# Reshaping a minibinder against a Rhipicephalus MATH domain protein

The target was the TRAF1-6 MATH domain-containing protein from Rhipicephalus.

Target sequence: MFPGPYRAASKAGVFIGMLAFYDIYAKHELLTKDSDLEYIAVHGTVGGYAIYVDCWLQREDNGEDTVHFSPRLCGGEWDHYLQWPFSKKITVIVTHLTNSEKDIRLPMKEVSGHDYIKKPDSASCNLPVDSEDVKWKDLELNGFIVNKTLYVNIEFE

Starting binder sequence: MDELFERFREELEKMERELAAEAKKEGKPVDLEAARRLTRRFDRALRFGGDDDELDDAIGRFYNIMHRFPRLAKKFFRLRRRLRRR

Co-folded model of the target and the binder:
Amino acid sequence: MFPGPYRAASKAGVFIGMLAFYDIYAKHELLTKDSDLEYIAVHGTVGGYAIYVDCWLQREDNGEDTVHFSPRLCGGEWDHYLQWPFSKKITVIVTHLTNSEKDIRLPMKEVSGHDYIKKPDSASCNLPVDSEDVKWKDLELNGFIVNKTLYVNIEFE
Amino acid sequence: MDELFERFREELEKMERELAAEAKKEGKPVDLEAARRLTRRFDRALRFGGDDDELDDAIGRFYNIMHRFPRLAKKFFRLRRRLRRR
Repeated sequence: MFPGPYRAASKAGVFIGMLAFYDIYAKHELLTKDSDLEYIAVHGTVGGYAIYVDCWLQREDNGEDTVHFSPRLCGGEWDHYLQWPFSKKITVIVTHLTNSEKDIRLPMKEVSGHDYIKKPDSASCNLPVDSEDVKWKDLELNGFIVNKTLYVNIEFE
Repeated sequence: MDELFERFREELEKMERELAAEAKKEGKPVDLEAARRLTRRFDRALRFGGDDDELDDAIGRFYNIMHRFPRLAKKFFRLRRRLRRR
């Protein structure tokens, strides 16, 4: 029995939502041929908050490929009913479909300032924040990419 | 203002000028006047001592426009990383 791509909130007040980055090998292949930076952008909803998340694929100067995520709060239809400024911690959980103990928790990096946590303007998004980096080879070799897809769960704690 | 911010301003202006061509190339609509206003906002904030919130707001709104165009989004991401790390 596999845990699958979804994670449940472990306690009251925690919100969680799943996002999928489809066709990630196609983007990684471009990285290894010509370019040191590629990305996939996905949007979703966590706890009623509209978000956009970029998955960045990077070739570092030392030749190692890394991945990180850049979530940002966006204008959503429920914003009038939500808490602002945003007050929860954001963690990207890189999700292992067959073994949840292998999940990788990536907290946000360098979070600060009103322009990240304010109620977004209509039809707009706030500044993105960055997660910690993870090595591409760790994702690929440890079974995080299934059917060309990387799954994450965004946790608001 | 230090050399890093001046280079950032110059690159924003270059990306603004490229935006019309990218929009035509990809067949996507873009509000060019909005991009020009944001570049001017950033330039004024930089030259006249605008606070970090004004600079961050202009950067964020510019990013939202550029993010729709992959080549420009990647250029902007590299610039933003240098600014935040320095």

The structures and binding effects described here, however plausible, were computed rather than measured.

## Step 1: G60Y and N64F

Both mutations put aromatic rings on the binder's helix 3. G60 had only grazed target L127, while N64 hydrogen-bonded to target R72, S124 and the backbone of C125. According to the prediction, the variant bound worse than the starting design, which remained the current lead. It could not be placed reliably on the target. Losing the asparagine's hydrogen bonds may have mattered, as may the added bulk at either site.

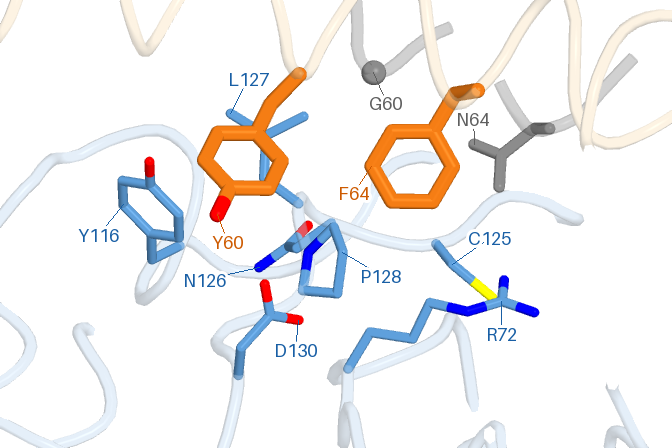
G60Y and N64F near target R72, C125 and L127, with old side chains in gray, new ones in orange and target residues in blue. Only one of the repeated predictions is pictured each time, with dashes for its possible hydrogen bonds; a bond that most other predictions lack is treated as absent in the text.

## Step 2: D57G

Binder D57, on helix 3, formed a salt bridge with target K118 but also sat near the target's acidic D115 and D121. Grafting D57G onto the current lead left its predicted grip about the same, and the mutation was not kept. The glycine backbone hydrogen-bonded to target D115, and binder D56 no longer crowded that carboxylate. Relief from repulsion probably offset the lost salt bridge.

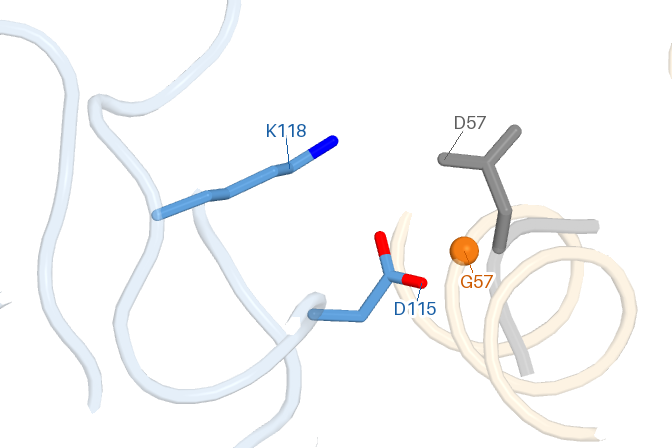
D57G beside target D115 and K118.

## Step 3: Y63S

Binder Y63, on helix 3, hydrogen-bonded to target D54 and rested against R72 and P128. In the Y63S variant, the modelled association was weaker than in the current lead. No dependable pose emerged, but serine was presumably too short to replace those contacts, and nothing had been added to compensate.

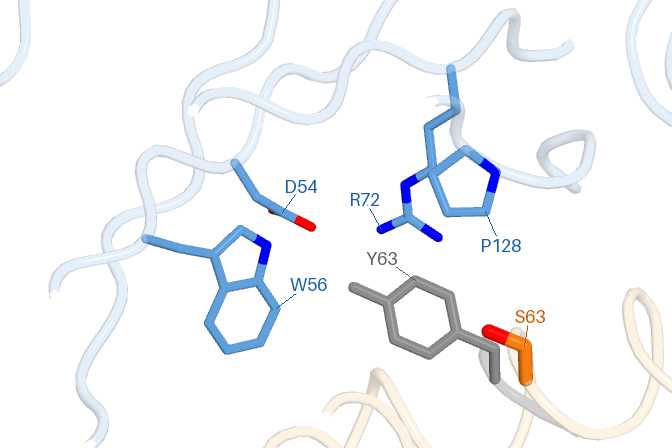
Y63S with target D54, W56, R72 and P128.

## Step 4: R78Q and R84K

On the binder's helix 4, R78 paired with target D36 and lay against L37, whereas R84 only brushed the surface around target Y116 and P128. In the double variant, the binder's predicted hold was weaker. Its placement was uncertain. The lost salt bridge seemed the likelier cause, although neither mutation was tested alone.

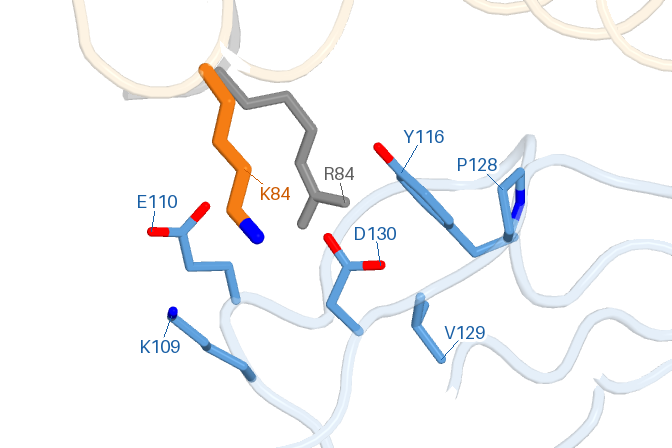
R84K near target E110, Y116 and D130, with the variant laid onto the earlier design's pose.

## Step 5: F77I

Binder F77, on helix 4, sat against a patch formed by target L37, W56 and H68. The F77I change was predicted to hurt binding. The model gave no trustworthy arrangement for it. A shorter, β-branched side chain may have been unable to reach across the patch, suggesting that hydrophobicity alone was not enough.

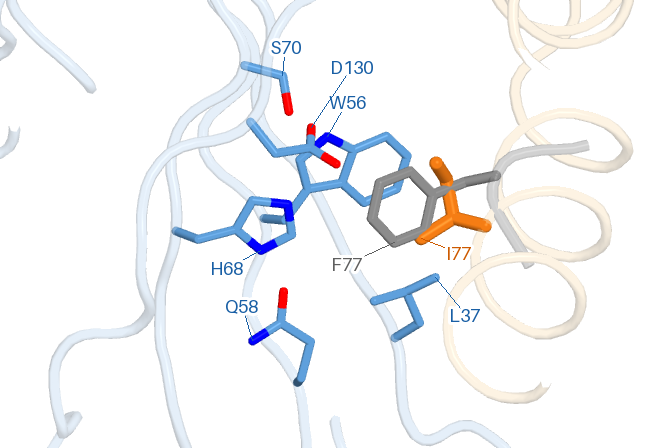
F77I facing target L37, W56 and H68.

## Step 6: H67R

Binder H67, on helix 3, nestled among target Y39, Y52, D54 and R72, hydrogen-bonding to D54 and R72 and, through its backbone, to Y39. The H67R variant was predicted to bind worse than the current lead, still the starting design. Its contacts could not be established. Arginine could in principle pair with target D54, but its length and charge probably sat badly beside target R72.

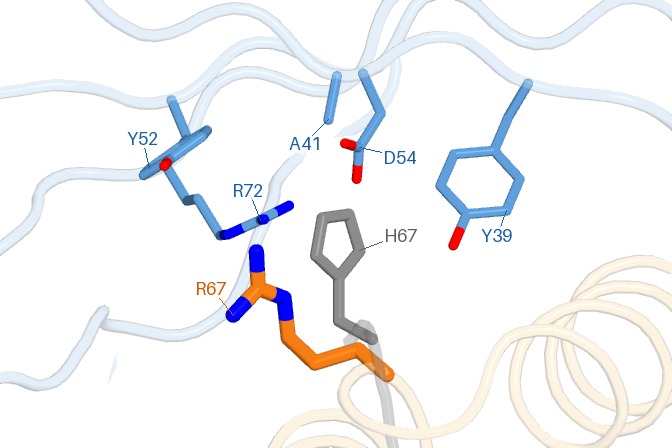
H67R among target Y39, Y52, D54 and R72.

## Step 7: F77E

This mutation put a carboxylate where the binder's phenyl ring had met target L37, W56 and H68. Grafting F77E onto the current lead improved its modelled grip, and the variant became the new lead.

Glutamate still lay against target L37 and W56 and added a hydrogen bond to H68, which neither phenylalanine nor isoleucine could offer. That bond plausibly outweighed an unfavorable approach to target D130. On helix 3, binder D53 and D56 also ceased to crowd target D115, which may have contributed.

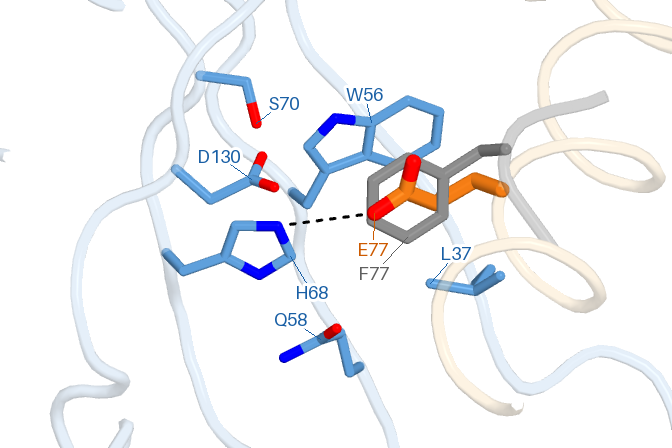
F77E with target L37, W56, H68 and D130.

## Step 8: E77D and R78Y

These mutations shortened binder E77, the partner of target H68, and replaced R78, the partner of target D36. In this variant, the computed association was far weaker than in the current lead. There was no reliable pose to inspect. Aspartate may have fallen short of the histidine, and tyrosine could not have preserved the salt bridge.

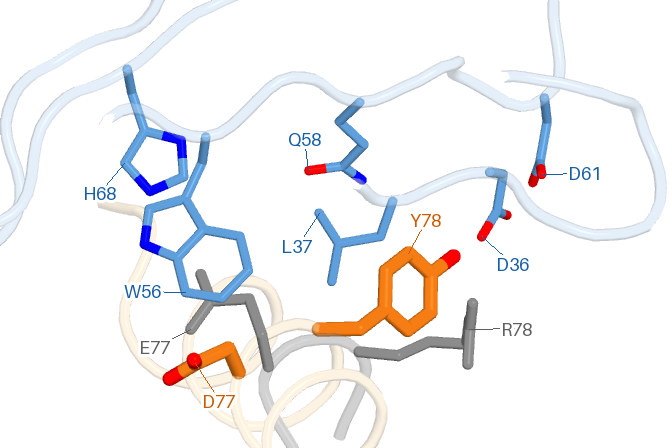
E77D and R78Y near target D36, L37, W56 and H68.

## Step 9: Y63K, K74H and R81E

In the current lead, binder Y63 hydrogen-bonded to target D54 and W56. On helix 4, K74 paired with target E38 and lay along Y39, while R81 skimmed target D36, L37 and Q58. With all three replaced, the binder's predicted hold was far weaker. Its position was left unresolved. Possible causes included the missing tyrosine ring, a weakened pairing with target E38 and a new negative charge near target D36.

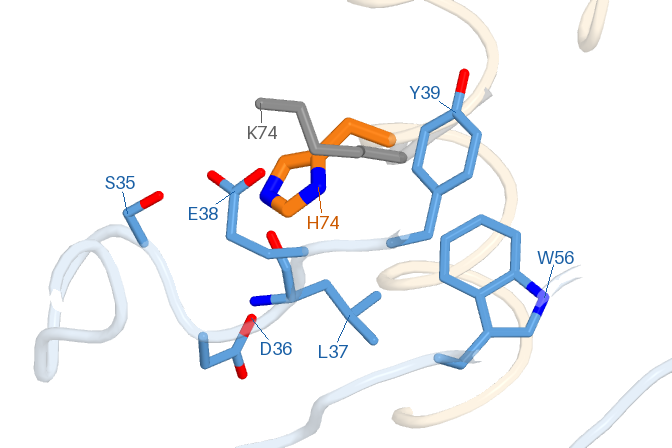
K74H near target L37, E38 and Y39, with the variant superimposed on the earlier design's pose.

## Step 10: D57G

In the lead carrying E77, binder D57 still lay near target D115 but no longer had its salt bridge to K118. The D57G change helped predicted binding and was carried forward.

Glycine made only glancing contact with target L127, so the gain probably came from removing repulsion. In step 2, the same mutation had sacrificed an attractive interaction as well. Here the aspartate apparently had only a cost, a reminder that a mutation's value can depend on its background.

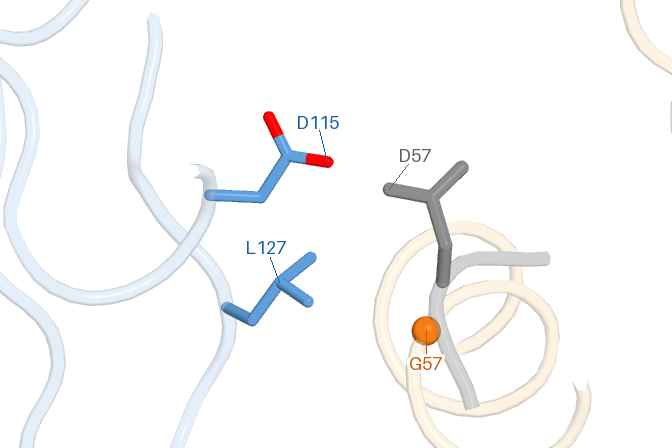
D57G beside target D115 and L127.

## Step 11: N64A and R78W

Binder N64 now hydrogen-bonded to target R72 and the backbones of C125 and N126, and R78 retained its salt bridge to target D36. According to the prediction, the double variant bound far worse than the current lead. No convincing complex emerged. Removing polar anchors from both helices was a likely cause, though their shares could not be separated.

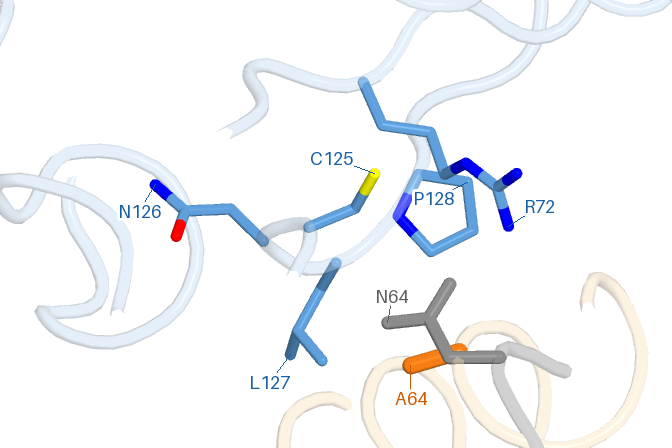
N64A near target R72, C125 and N126, with the variant overlaid on the earlier design's pose.

## Step 12: Y63L and K74Y

Binder Y63 supplied hydrogen bonds to target D54 and W56, and K74 supplied the charge opposite target E38. Grafting Y63L and K74Y onto the current lead greatly loosened its predicted grip. The resulting geometry was uncertain. Both replacements offered nonpolar surface, but that probably could not make up for the lost hydrogen bonds and salt bridge.

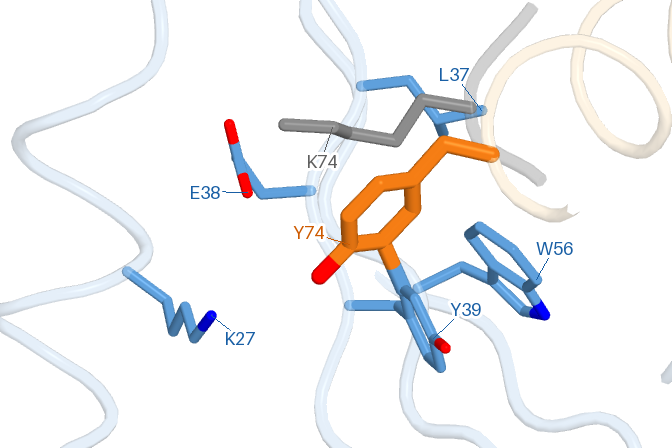
K74Y with target L37, E38, Y39 and W56.

## Step 13: R61Q, K74R and R81H

Each of these binder residues formed a salt bridge in the current lead: R61 on helix 3 with target D115, K74 with target E38, and R81 with target D36. In the triple variant, the modelled association was far weaker. It yielded no credible pose. Reduced positive charge opposite acidic residues offered one explanation, and whether the conservative K74R was tolerable alone remained open.

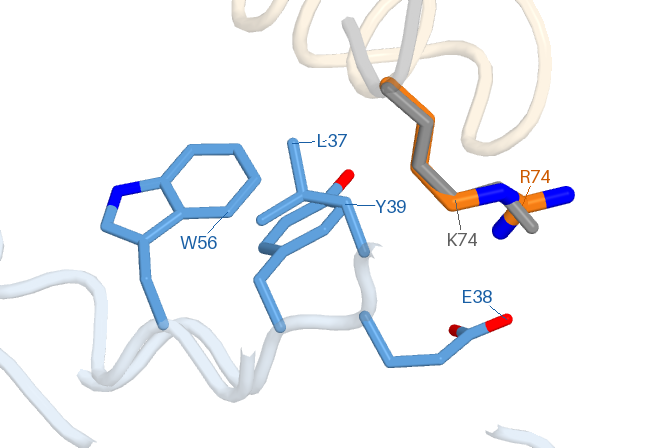
K74R beside target L37, E38 and Y39.

## Step 14: G60M, Y63S and E77H

Binder G60 scarcely reached target L127 and P128, while Y63 engaged target D54, W56, R72 and P128. Binder E77 lay against target L37 and W56 and hydrogen-bonded to H68. In the triple variant, the binder's predicted hold was stronger, and all three mutations entered the current lead.

The binder shifted on the target. M60 settled against target D115, K118, N126 and L127, and H77 kept the contacts to target L37, W56 and H68, including the hydrogen bond. S63 merely grazed target P128. Binder D56 and I59 came to rest on target L127, and the G57 backbone bonded to target D115. In exchange, binder R61 lost its salt bridge and N64 its hydrogen bonds to target R72 and N126.

Y63S alone had been unfavorable in step 3. The new packing around target L127 may have made the tyrosine dispensable, but no single mutation could be credited.

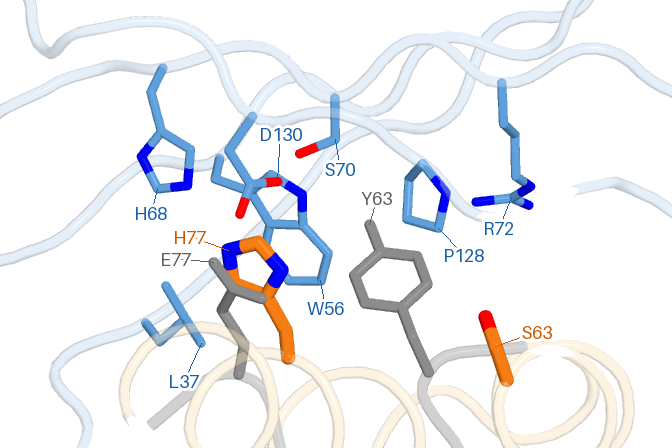
E77H and Y63S with target L37, W56, H68, R72 and P128.

## Step 15: F5Y and A73W

Binder F5, on helix 1, had no persistent contact with the target, and A73, on helix 4, touched target Y39. Together, F5Y and A73W helped computed binding, and both were kept.

W73 spread across target Y39, W56 and R72 and hydrogen-bonded to D54, engaging much of the surface once served by binder Y63. Binder P70 also gained contact with target Y39, although M60 lost target K118 and N64 lost its hydrogen bond to target S124 and its packing against C125. Y5 made no steady contact, so tryptophan was the likelier contributor, though this step did not isolate it.

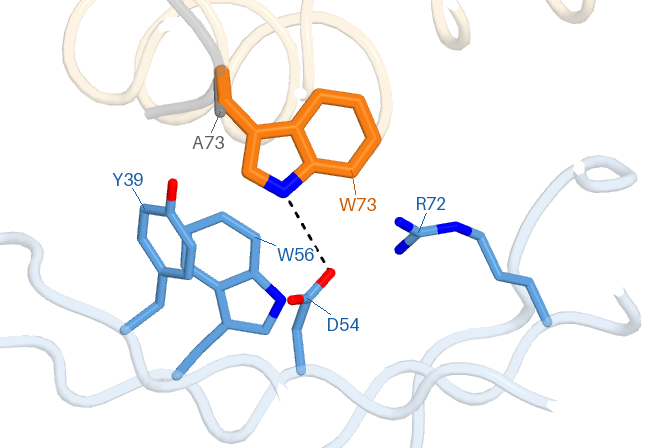
A73W among target Y39, D54, W56 and R72.

## Step 16: N64I, H67W and K74G

Binder N64 still hydrogen-bonded to the backbone of target C125, H67 now only skimmed target Y39 and R72, and K74 paired with target E38 while lying across L37 and Y39. The triple variant was predicted to bind far worse than the current lead.

I64 and G74 hardly engaged the target. W67 leaned on target R72 and C125, while binder W73 traded target R72 for P128 and P70 lost target Y39. The added packing apparently could not repay the missing salt bridge and hydrogen bond, and the two tryptophans may have competed for target R72.

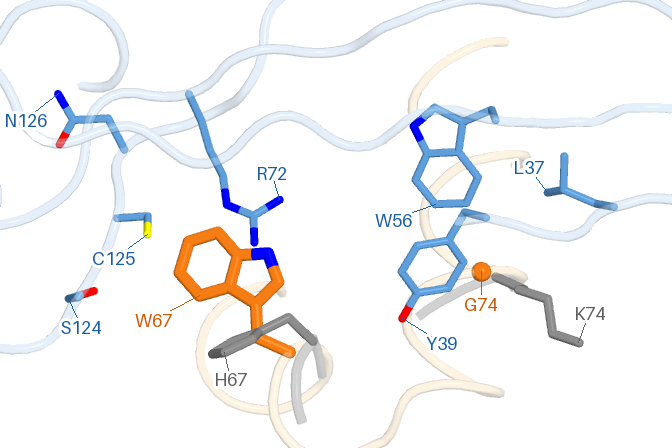
K74G and H67W near target L37, Y39, R72 and C125.

## Step 17: I59L and W73V

Binder I59, on helix 3, rested on target L127, and W73 covered target Y39, W56 and R72 while bonding to D54. Grafting I59L and W73V onto the current lead sharply loosened its modelled grip. The variant could not be positioned with confidence. Leucine preserved size and hydrophobicity, so suspicion fell mainly on the loss of the indole.

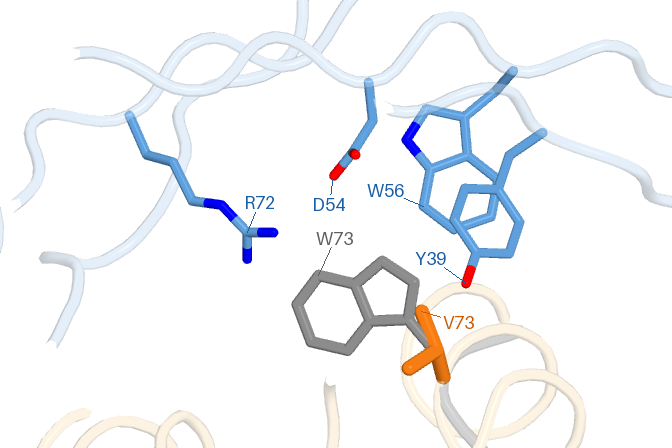
W73V from the double variant, with target Y39, D54, W56 and R72.

## Step 18: W73V

Here binder I59 stayed in place, and only the tryptophan facing target Y39, D54, W56 and R72 was replaced. In the W73V variant, the predicted association was far weaker than in the current lead. Again no reliable pose emerged, but this mutation alone sufficed for a large loss. Valine, like the original alanine, presumably could not span the patch, and it had no side-chain donor for target D54.

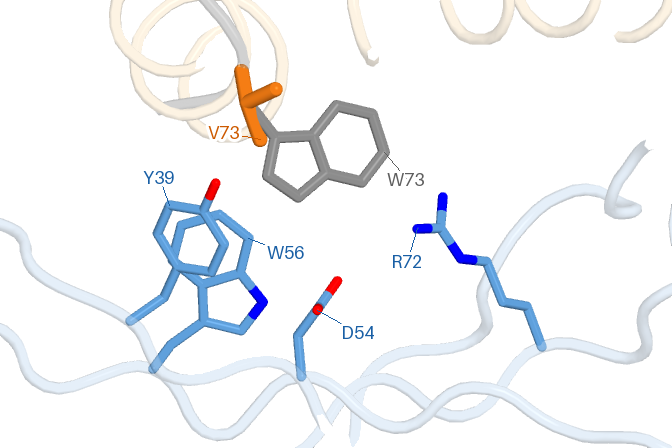
W73V alone, facing target Y39, D54, W56 and R72.

## The resulting design and the target's preferences

The best design came from step 15 and carried F5Y, D57G, G60M, Y63S, A73W and F77H relative to the start. It was predicted to bind far better than the starting binder, with a confidently modelled interface.

Final binder sequence: MDELYERFREELEKMERELAAEAKKEGKPVDLEAARRLTRRFDRALRFGGDDDELDGAIMRFSNIMHRFPRLWKKFHRLRRRLRRR

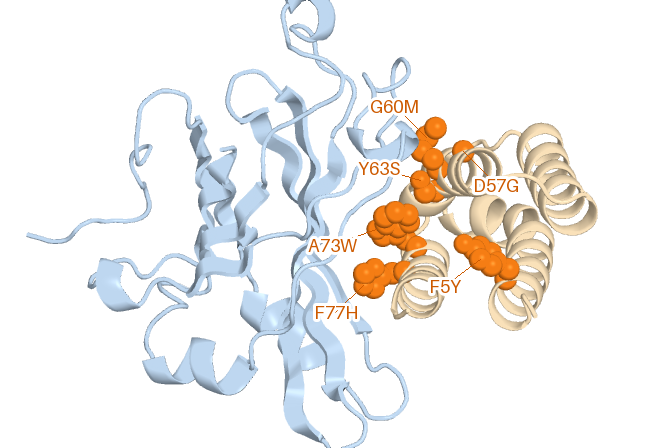
The whole final complex, with the target in pale blue, the binder in pale orange and side chains that differ from the start as orange spheres.

On the binder's helix 4, the predictions most clearly favored tryptophan at 73, a broad ring able to cover target Y39, W56 and R72 and donate a hydrogen bond to D54. At 77, they favored a side chain that reached target W56 and hydrogen-bonded to H68, as glutamate and histidine did. Around these, basic binder residues met the target's acids: K74 with E38, R78 with D36, R80 with D130, and R81 with D130 and D133.

On helix 3, the favored arrangement placed hydrophobic I59 and M60 against target L127, glycine at 57 beside target D115, and the N64 amide against the backbone of target C125.

The predictions argued against small or β-branched replacements at binder positions 73 and 77, an unpaired acid near target D115, arginine at binder 67 in the starting pose, and trimming binder Y63 without compensating contacts. They also favored keeping binder N64, K74 and R78: every variant that replaced one fared worse, although always in company with other mutations.